The target is the protein YceI from Betaproteobacteria.

Target sequence: MTSRILKSTGTAFAAVLLTFNAHAVEYKAIDAAKSNVAFSYKQMGVGMDGKFKKFSAQLNFDPTKPAAAKATLEIDLASIDTGSSEADQEVTGKSWFHTAAFPKAVFVSNQIKQTAANQFEVAGKLTIKGQTKDISFPLKQTAQGNVGMFNGSFVMRRADFNIGEGMWAKFDTVANEVQVNFQITALASK

Starting minibinder sequence: MSDDDDDDDEDVLYILLFLYLRFRDNPKKFRRALKNALKMLSPSQRRIARRVEREYDRYIRRRRQ

This is the structural model for those sequences.
Amino acid sequence: MTSRILKSTGTAFAAVLLTFNAHAVEYKAIDAAKSNVAFSYKQMGVGMDGKFKKFSAQLNFDPTKPAAAKATLEIDLASIDTGSSEADQEVTGKSWFHTAAFPKAVFVSNQIKQTAANQFEVAGKLTIKGQTKDISFPLKQTAQGNVGMFNGSFVMRRADFNIGEGMWAKFDTVANEVQVNFQITALASK
Amino acid sequence: MSDDDDDDDEDVLYILLFLYLRFRDNPKKFRRALKNALKMLSPSQRRIARRVEREYDRYIRRRRQ
């Protein structure tokens, strides 16, 4: 009975392949000066525009694990700018956003799917004025060096969030559909 | 507009004055909004809207002086 001892006797120049695990891409900071959160709607058939001046967003994305991707957007509703101080005072008030009680609009994704190169379908929950609704929208990414730009748009129905109550609901003078467009510019984490 | 509207002339006045202020520097937008409002308003509310229009026209004339 001969026992054989298997020996590894190679002093091979093994190339040490430093494999770095892919990590979720996180954007450290939004460049607010190069970002925009805007909306448009009709009042008495006349086009109206506005924007929010203060917001934050995060995107965690690992291309090897798209089901683990997460996106958030928080909007400071009191930062609204319609170009009219009278309108800004009205829409921050109790009948509209009621920002004293509900200072933020918050979107949190629960699904992100890649639909094409640098294009995604984002689904999640939008909370405004204590009301939470499911939304989905396309998202387009443009990357230039360490800068990412993320463009999305969707239509929301303001009545679903009790935005424009009282006389504004009774007389139906403001369209229910609000077009939201956003462009978020952020630095990619290396 | 033919349904159970409250004839709350104060609310209609408030909404129309809001449009006045929003468009105080844009007569084209104001007049378009007012034209569309007249289609939706009751006869008493149309009288309010015409009164607001007259005040807007006075405002515009004064700004030319």

All structures and outcomes described here come from computational prediction, and none has been measured in an experiment.

## Round 1: R32V

Against the target, the R32V variant is predicted to perform better than the starting design. Arg32, in the binder's second helix, rests against the target's Val46, and valine keeps that contact. A compact nonpolar side chain is probably a better partner for Val46 than a long, charged one. The binder's Met40 also gains a contact with the target's Phe171, which may contribute. This variant becomes the working design.

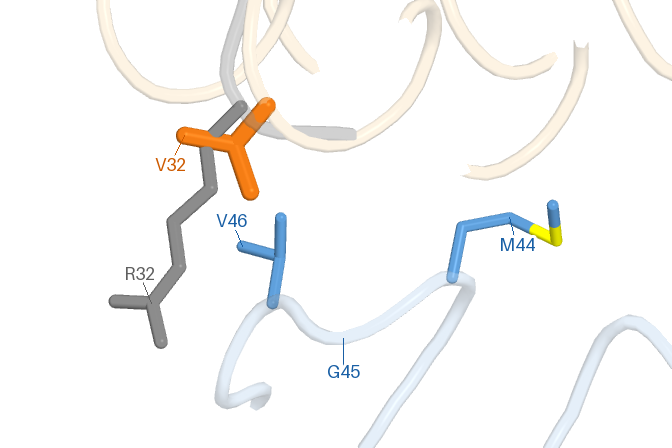
R32V is shown beside target residues Met44, Gly45 and Val46, with the old side chain in gray, the new one in orange and the target's residues in blue. These views use one predicted model apiece and draw its polar contacts as dashes; the description keeps to bonds found in a majority of the models.

## Round 2: N26D

N26D is predicted to render the binder neither more nor less potent at binding the target. Position 26 lies in the loop between the binder's helices, where neither asparagine nor aspartate makes a lasting contact with YceI. The added charge apparently has little to act on, and the working design keeps Asn26.

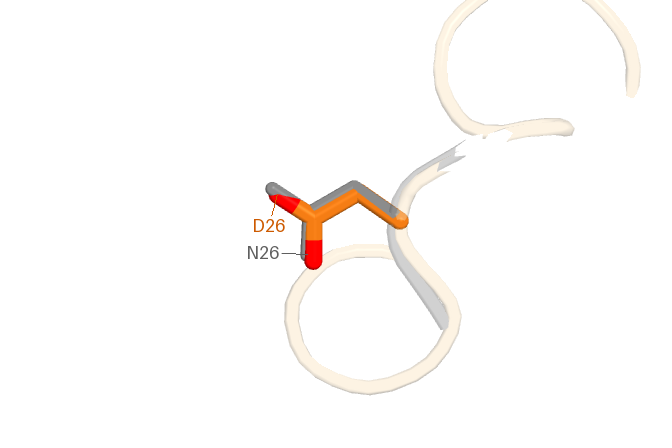
N26D is shown with no target residue near enough to be drawn.

## Round 3: F23I

If F23I is tested, it should come out behind the working design. Phe23, in the binder's first helix, touches both Val46 and Met48 of the target, whereas isoleucine reaches only Met48. The broad aromatic ring seems better able to span this nonpolar patch.

Other contacts shift too. The binder's Arg22 and Lys29 gain hydrogen bonds to the target, but its Arg24 loses a salt bridge to the target's Glu86, and its Met40 parts from the target's Met44 and Phe171. Phe23 is retained.

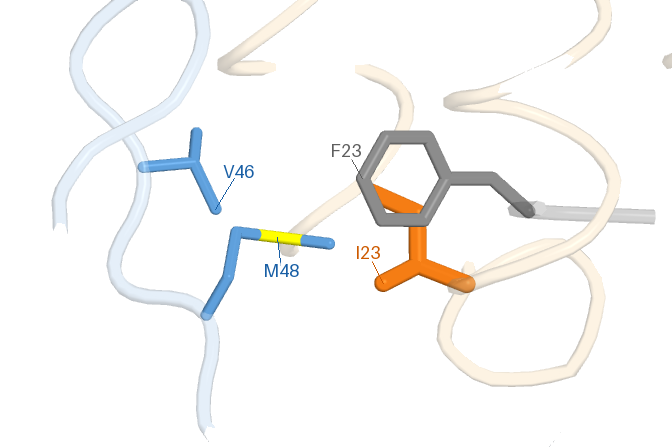
F23I is shown with the target's Val46 and Met48.

## Round 4: M40E

The M40E variant is expected to perform worse against the target than the working design. Met40, in the binder's second helix, lies against the target's Met44 and Phe171, while glutamate finds no stable partner. A carboxylate is costly to remove from water, which probably makes it a poor replacement beside these hydrophobic groups. The substitution is discarded.

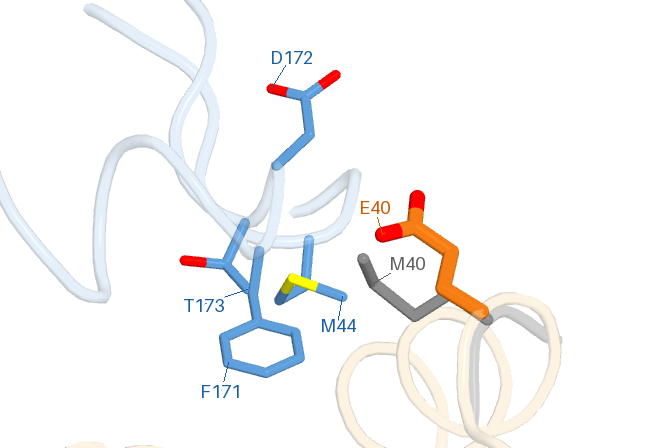
M40E is shown with the target's Met44, Phe171, Asp172 and Thr173.

## Round 5: I15G

In the prediction, I15G renders the binder far less potent at binding the target. Ile15 projects from the binder's first helix into a largely hydrophobic cluster formed by the target's Met167, Trp168, Phe171 and Thr173. With glycine there, the binder can no longer be placed reliably on the target, so there are no new contacts to examine. Loss of the hydrophobic side chain is the likely cause, and glycine's flexibility may also weaken the helix. Ile15 stays.

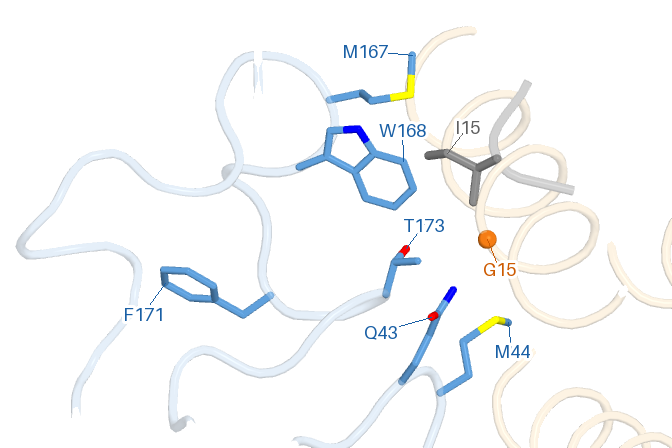
I15G is shown with the target's Gln43, Met44, Met167, Trp168, Phe171 and Thr173.

## Round 6: R22Q

Put to the test, R22Q should come out ahead of the working design. Arg22, in the binder's first helix, contacts the target's Met48 and Ser84 and forms a hydrogen bond to the backbone of its Thr82. Glutamine keeps the Met48 contact and bonds instead to the target's Gln43. An amide can both donate and accept hydrogen bonds, and the shorter side chain may give up less freedom when held in place. R22Q joins R32V in the working design.

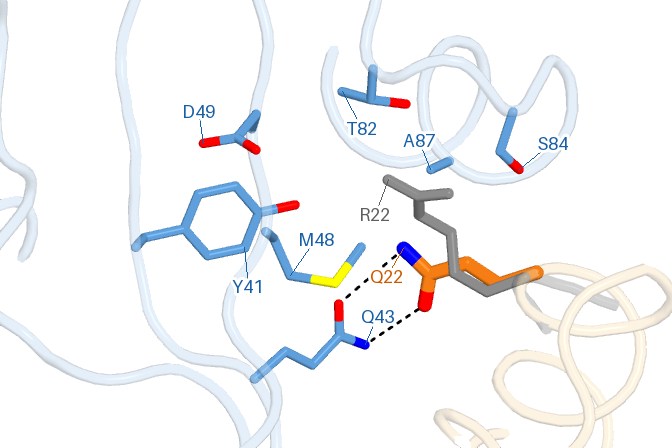
R22Q is shown among target residues including Gln43, Met48, Thr82 and Ser84.

## Round 7: K29W

Against the target, the K29W variant is computed to perform worse than the working design. At position 29, in the binder's second helix, lysine and tryptophan both touch the target's Val46. The large ring gains no new partner, but the contacts alone do not explain the decline. Lys29 is kept.

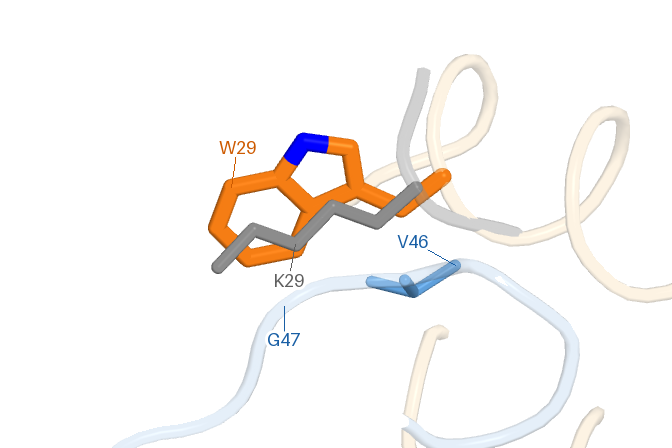
K29W is shown with the target's Val46 and Gly47.

## Round 8: M40Q

M40Q leaves the binder's predicted potency about where it was. In the current working design, Met40 touches the target's Met44, Phe171 and Asp172. Glutamine gives up Met44 and Phe171, but stays against Asp172 and forms a hydrogen bond to its backbone. The binder's Ala33 also comes into contact with the target's Met44.

These gains may offset the lost hydrophobic contacts. Unlike the charged glutamate of round 4, glutamine can donate a hydrogen bond and is not repelled by an aspartate, which could explain why residues of such similar shape fare differently. With no clear gain, Met40 remains.

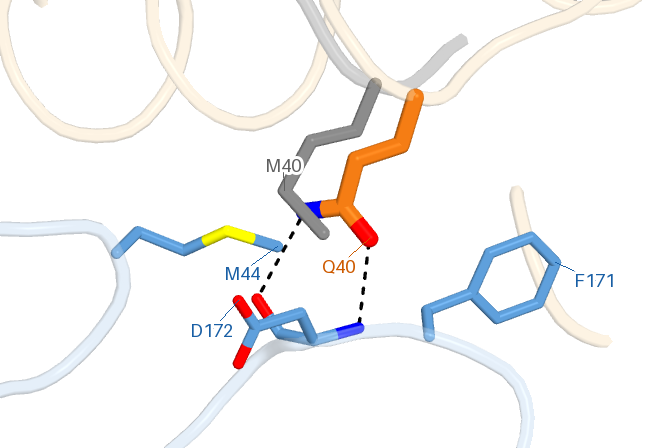
M40Q is shown with the target's Met44, Phe171 and Asp172.

## Round 9: F18L

If F18L is tested, it should come out level with the working design. Phe18, in the binder's first helix, lies across the target's Glu86, Ala87, Glu90 and Trp168. Leucine keeps all of these except Ala87, which the binder's Gln22 now touches. The position therefore seems to accept hydrophobic bulk with or without an aromatic ring. The working design keeps Phe18.

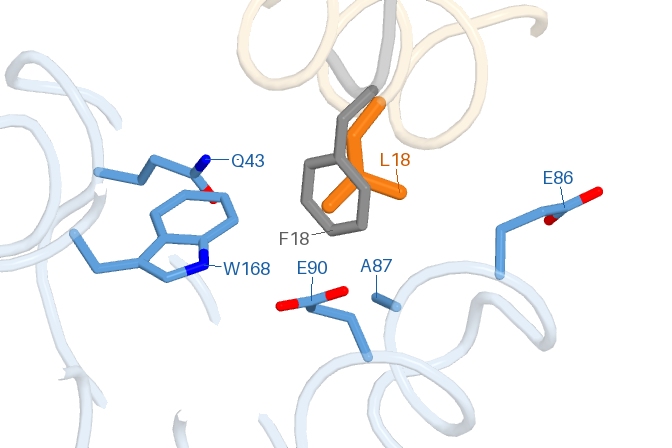
F18L is shown with the target's Gln43, Glu86, Ala87, Glu90 and Trp168.

## Round 10: D11Y

The D11Y variant is predicted to perform worse against the target than the working design. Asp11, in the binder's first helix, touches the target's Met167. Tyrosine keeps that contact and extends to the target's Phe171, but the binder's Tyr14 loses its contact with the target's Trp168. The larger side chain may disturb its neighbor, and it also removes a negative charge near the target's Lys170. Either cost could outweigh the added contact, and the substitution is dropped.

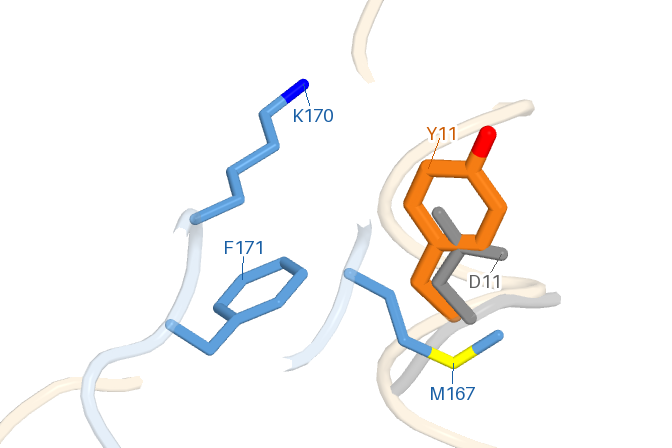
D11Y is shown with the target's Met167, Lys170 and Phe171.

## Round 11: I15E

I15E is expected to render the binder far less potent at binding the target. Where isoleucine nestles among the target's Met167, Trp168, Phe171 and Thr173, the glutamate variant yields no trustworthy bound arrangement. Glutamate suits a helix much better than glycine does, so the two results together point to a need for hydrophobic character at this position. Ile15 is again retained.

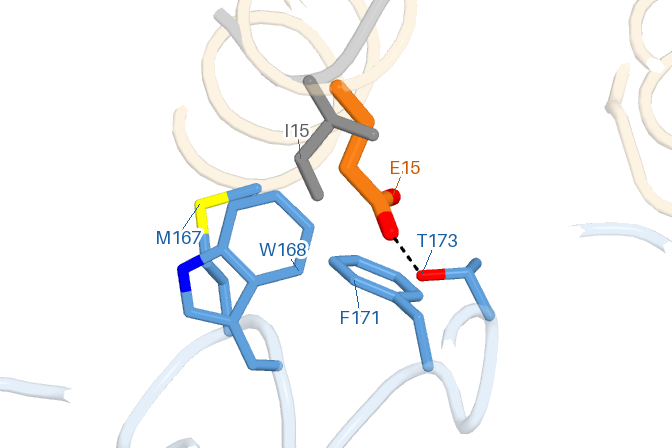
I15E is shown with the target's Met167, Trp168, Phe171 and Thr173.

## Round 12: I15L

In a test, I15L should finish level with the working design. Leucine preserves isoleucine's contacts with the target's Met167, Trp168 and Thr173, though not with Phe171. The binder's Tyr14 also separates from the target's Trp168, and its Leu19 from the target's Gln43, at no evident cost. The cluster apparently tolerates a different branching pattern in a nonpolar side chain of the same size. The working design is unchanged.

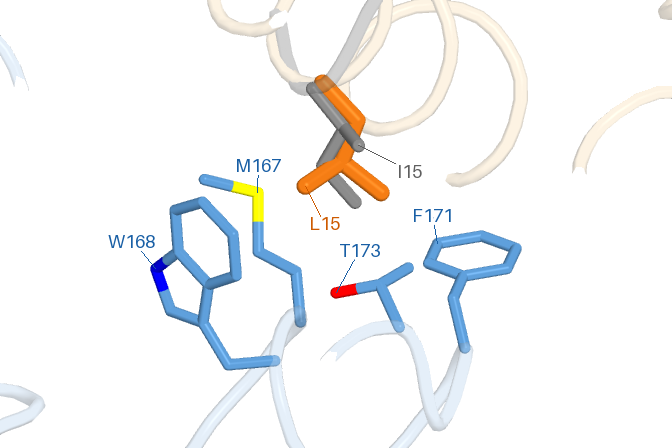
I15L is shown with the target's Met167, Trp168, Phe171 and Thr173.

## Round 13: L21N

Against the target, the L21N variant is predicted to perform on par with the working design. Leu21, in the binder's first helix, leans on the target's Glu86, whereas asparagine makes no persistent contact. Contact between leucine and this charged residue probably contributes little, so little is lost when it goes. Leu21 stays.

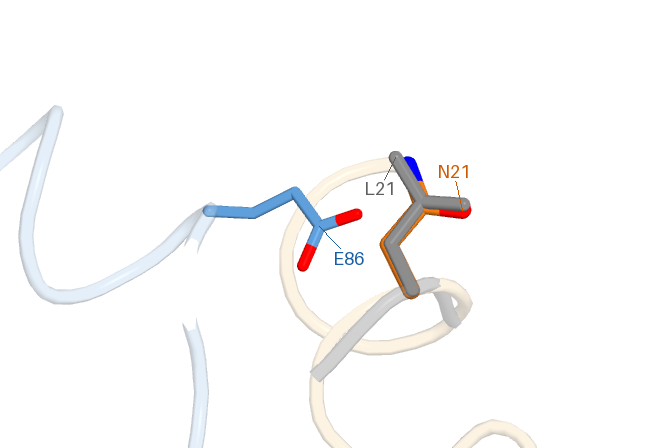
L21N is shown with the target's Glu86.

## Round 14: A33Q

A33Q is computed to render the binder more potent at binding the target. Ala33, in the binder's second helix, only grazes the target's Met44 and Val46. Glutamine is long enough to settle against both, as well as against the target's Gln43, with which it forms side-chain and backbone hydrogen bonds.

Some nearby contacts disappear: the binder's Leu19 leaves the target's Gln43, and its Phe23 and Lys29 leave the target's Val46. Filling the gap with a side chain whose amide finds partners appears to more than repay these losses. A33Q is carried forward.

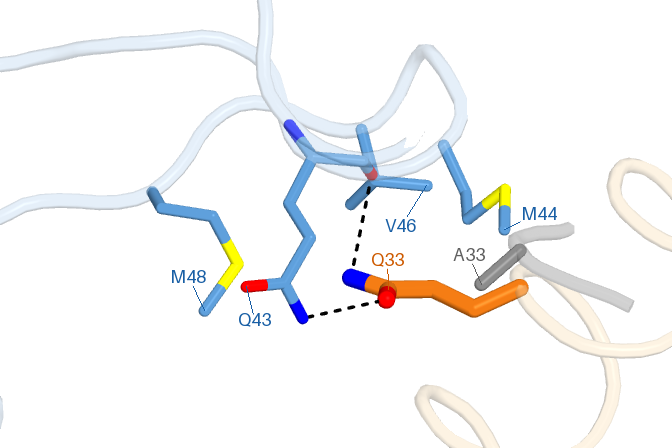
A33Q is shown with the target's Gln43, Met44, Val46 and Met48.

## Round 15: A37Y

If A37Y is tested, it should come out ahead of the working design. Alanine and tyrosine at position 37, in the binder's second helix, both contact the target's Met44. Aromatic rings interact favorably with methionine, so tyrosine may cover it more effectively, although the contacts do not establish this. The gain comes even though the binder's Asp8 and Asp11 lose their salt bridges to the target's Lys170, and Asp8 no longer touches the target's Phe171. A37Y enters the working design.

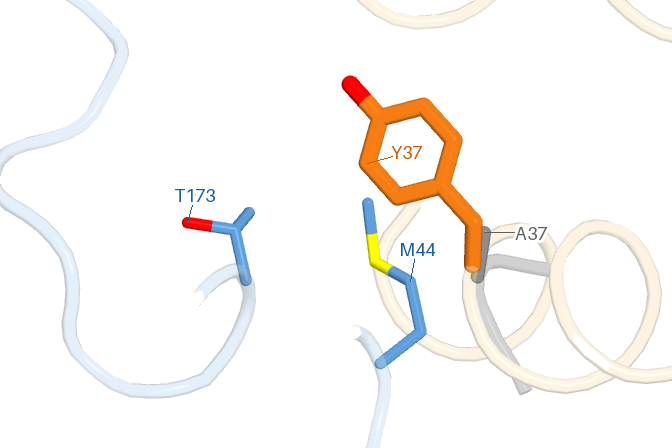
A37Y is shown with the target's Met44 and Thr173.

## Round 16: N36L

The N36L variant is expected to perform worse against the target than the working design. Asn36, in the binder's second helix, rests on the target's Met44 and forms a hydrogen bond to its backbone. Leucine keeps the contact, but its side chain cannot form the bond. The binder's Gln33 also loses the target's Val46, while its Tyr14 and Leu19 gain the target's Trp168 and Met44, respectively. The missing hydrogen bond is a plausible cause of the decline, and Asn36 is retained.

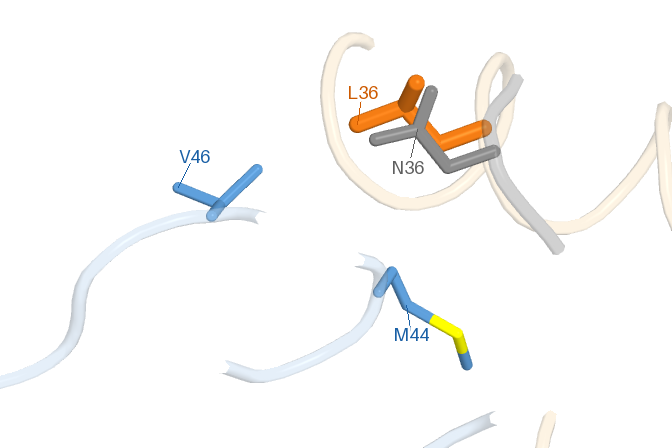
N36L is shown with the target's Met44 and Val46.

## The resulting design

The best design overall combines R32V, R22Q, A33Q and A37Y. It is predicted to perform far better than the starting design, and its interface is modelled with confidence.

Final sequence: MSDDDDDDDEDVLYILLFLYLQFRDNPKKFRVQLKNYLKMLSPSQRRIARRVEREYDRYIRRRRQ

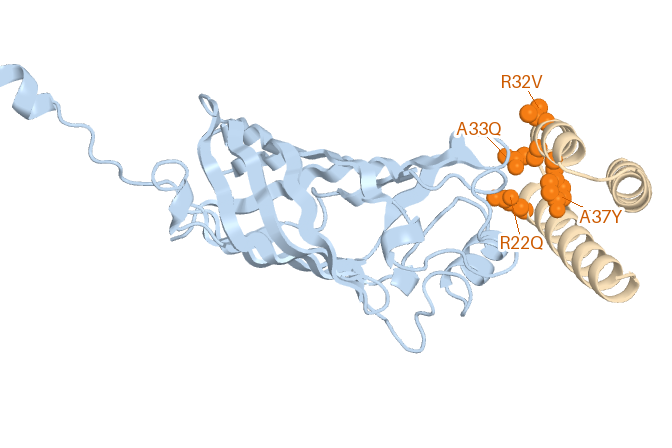
The whole final complex is shown with the target in pale blue, the binder in pale orange and the side chains that differ from the start as orange spheres.

On the binder's first helix, the predictions favor a branched hydrophobic residue at position 15, either isoleucine or leucine, against the target's Met167 and Trp168. Position 18 accepts phenylalanine or leucine beside the target's Glu90 and Trp168, while position 23 prefers phenylalanine to isoleucine against its Met48. At position 22, glutamine is favored over arginine and bonds to the target's Gln43.

On the second helix, they favor a mixture of amides and hydrophobic groups around the target's Gln43, Met44 and Val46. The binder's Gln33 and Asn36 supply hydrogen bonds to the target's backbone, and its Tyr37 and Met40 cover the target's Met44, with glutamine a comparable alternative at position 40. Valine is preferred to arginine at position 32.

Above all, the predictions argue against glycine or glutamate at binder position 15. They also disfavor glutamate at 40, leucine at 36, tyrosine at 11 and tryptophan at 29, whereas positions 21 and 26 appear indifferent to the substitutions tried.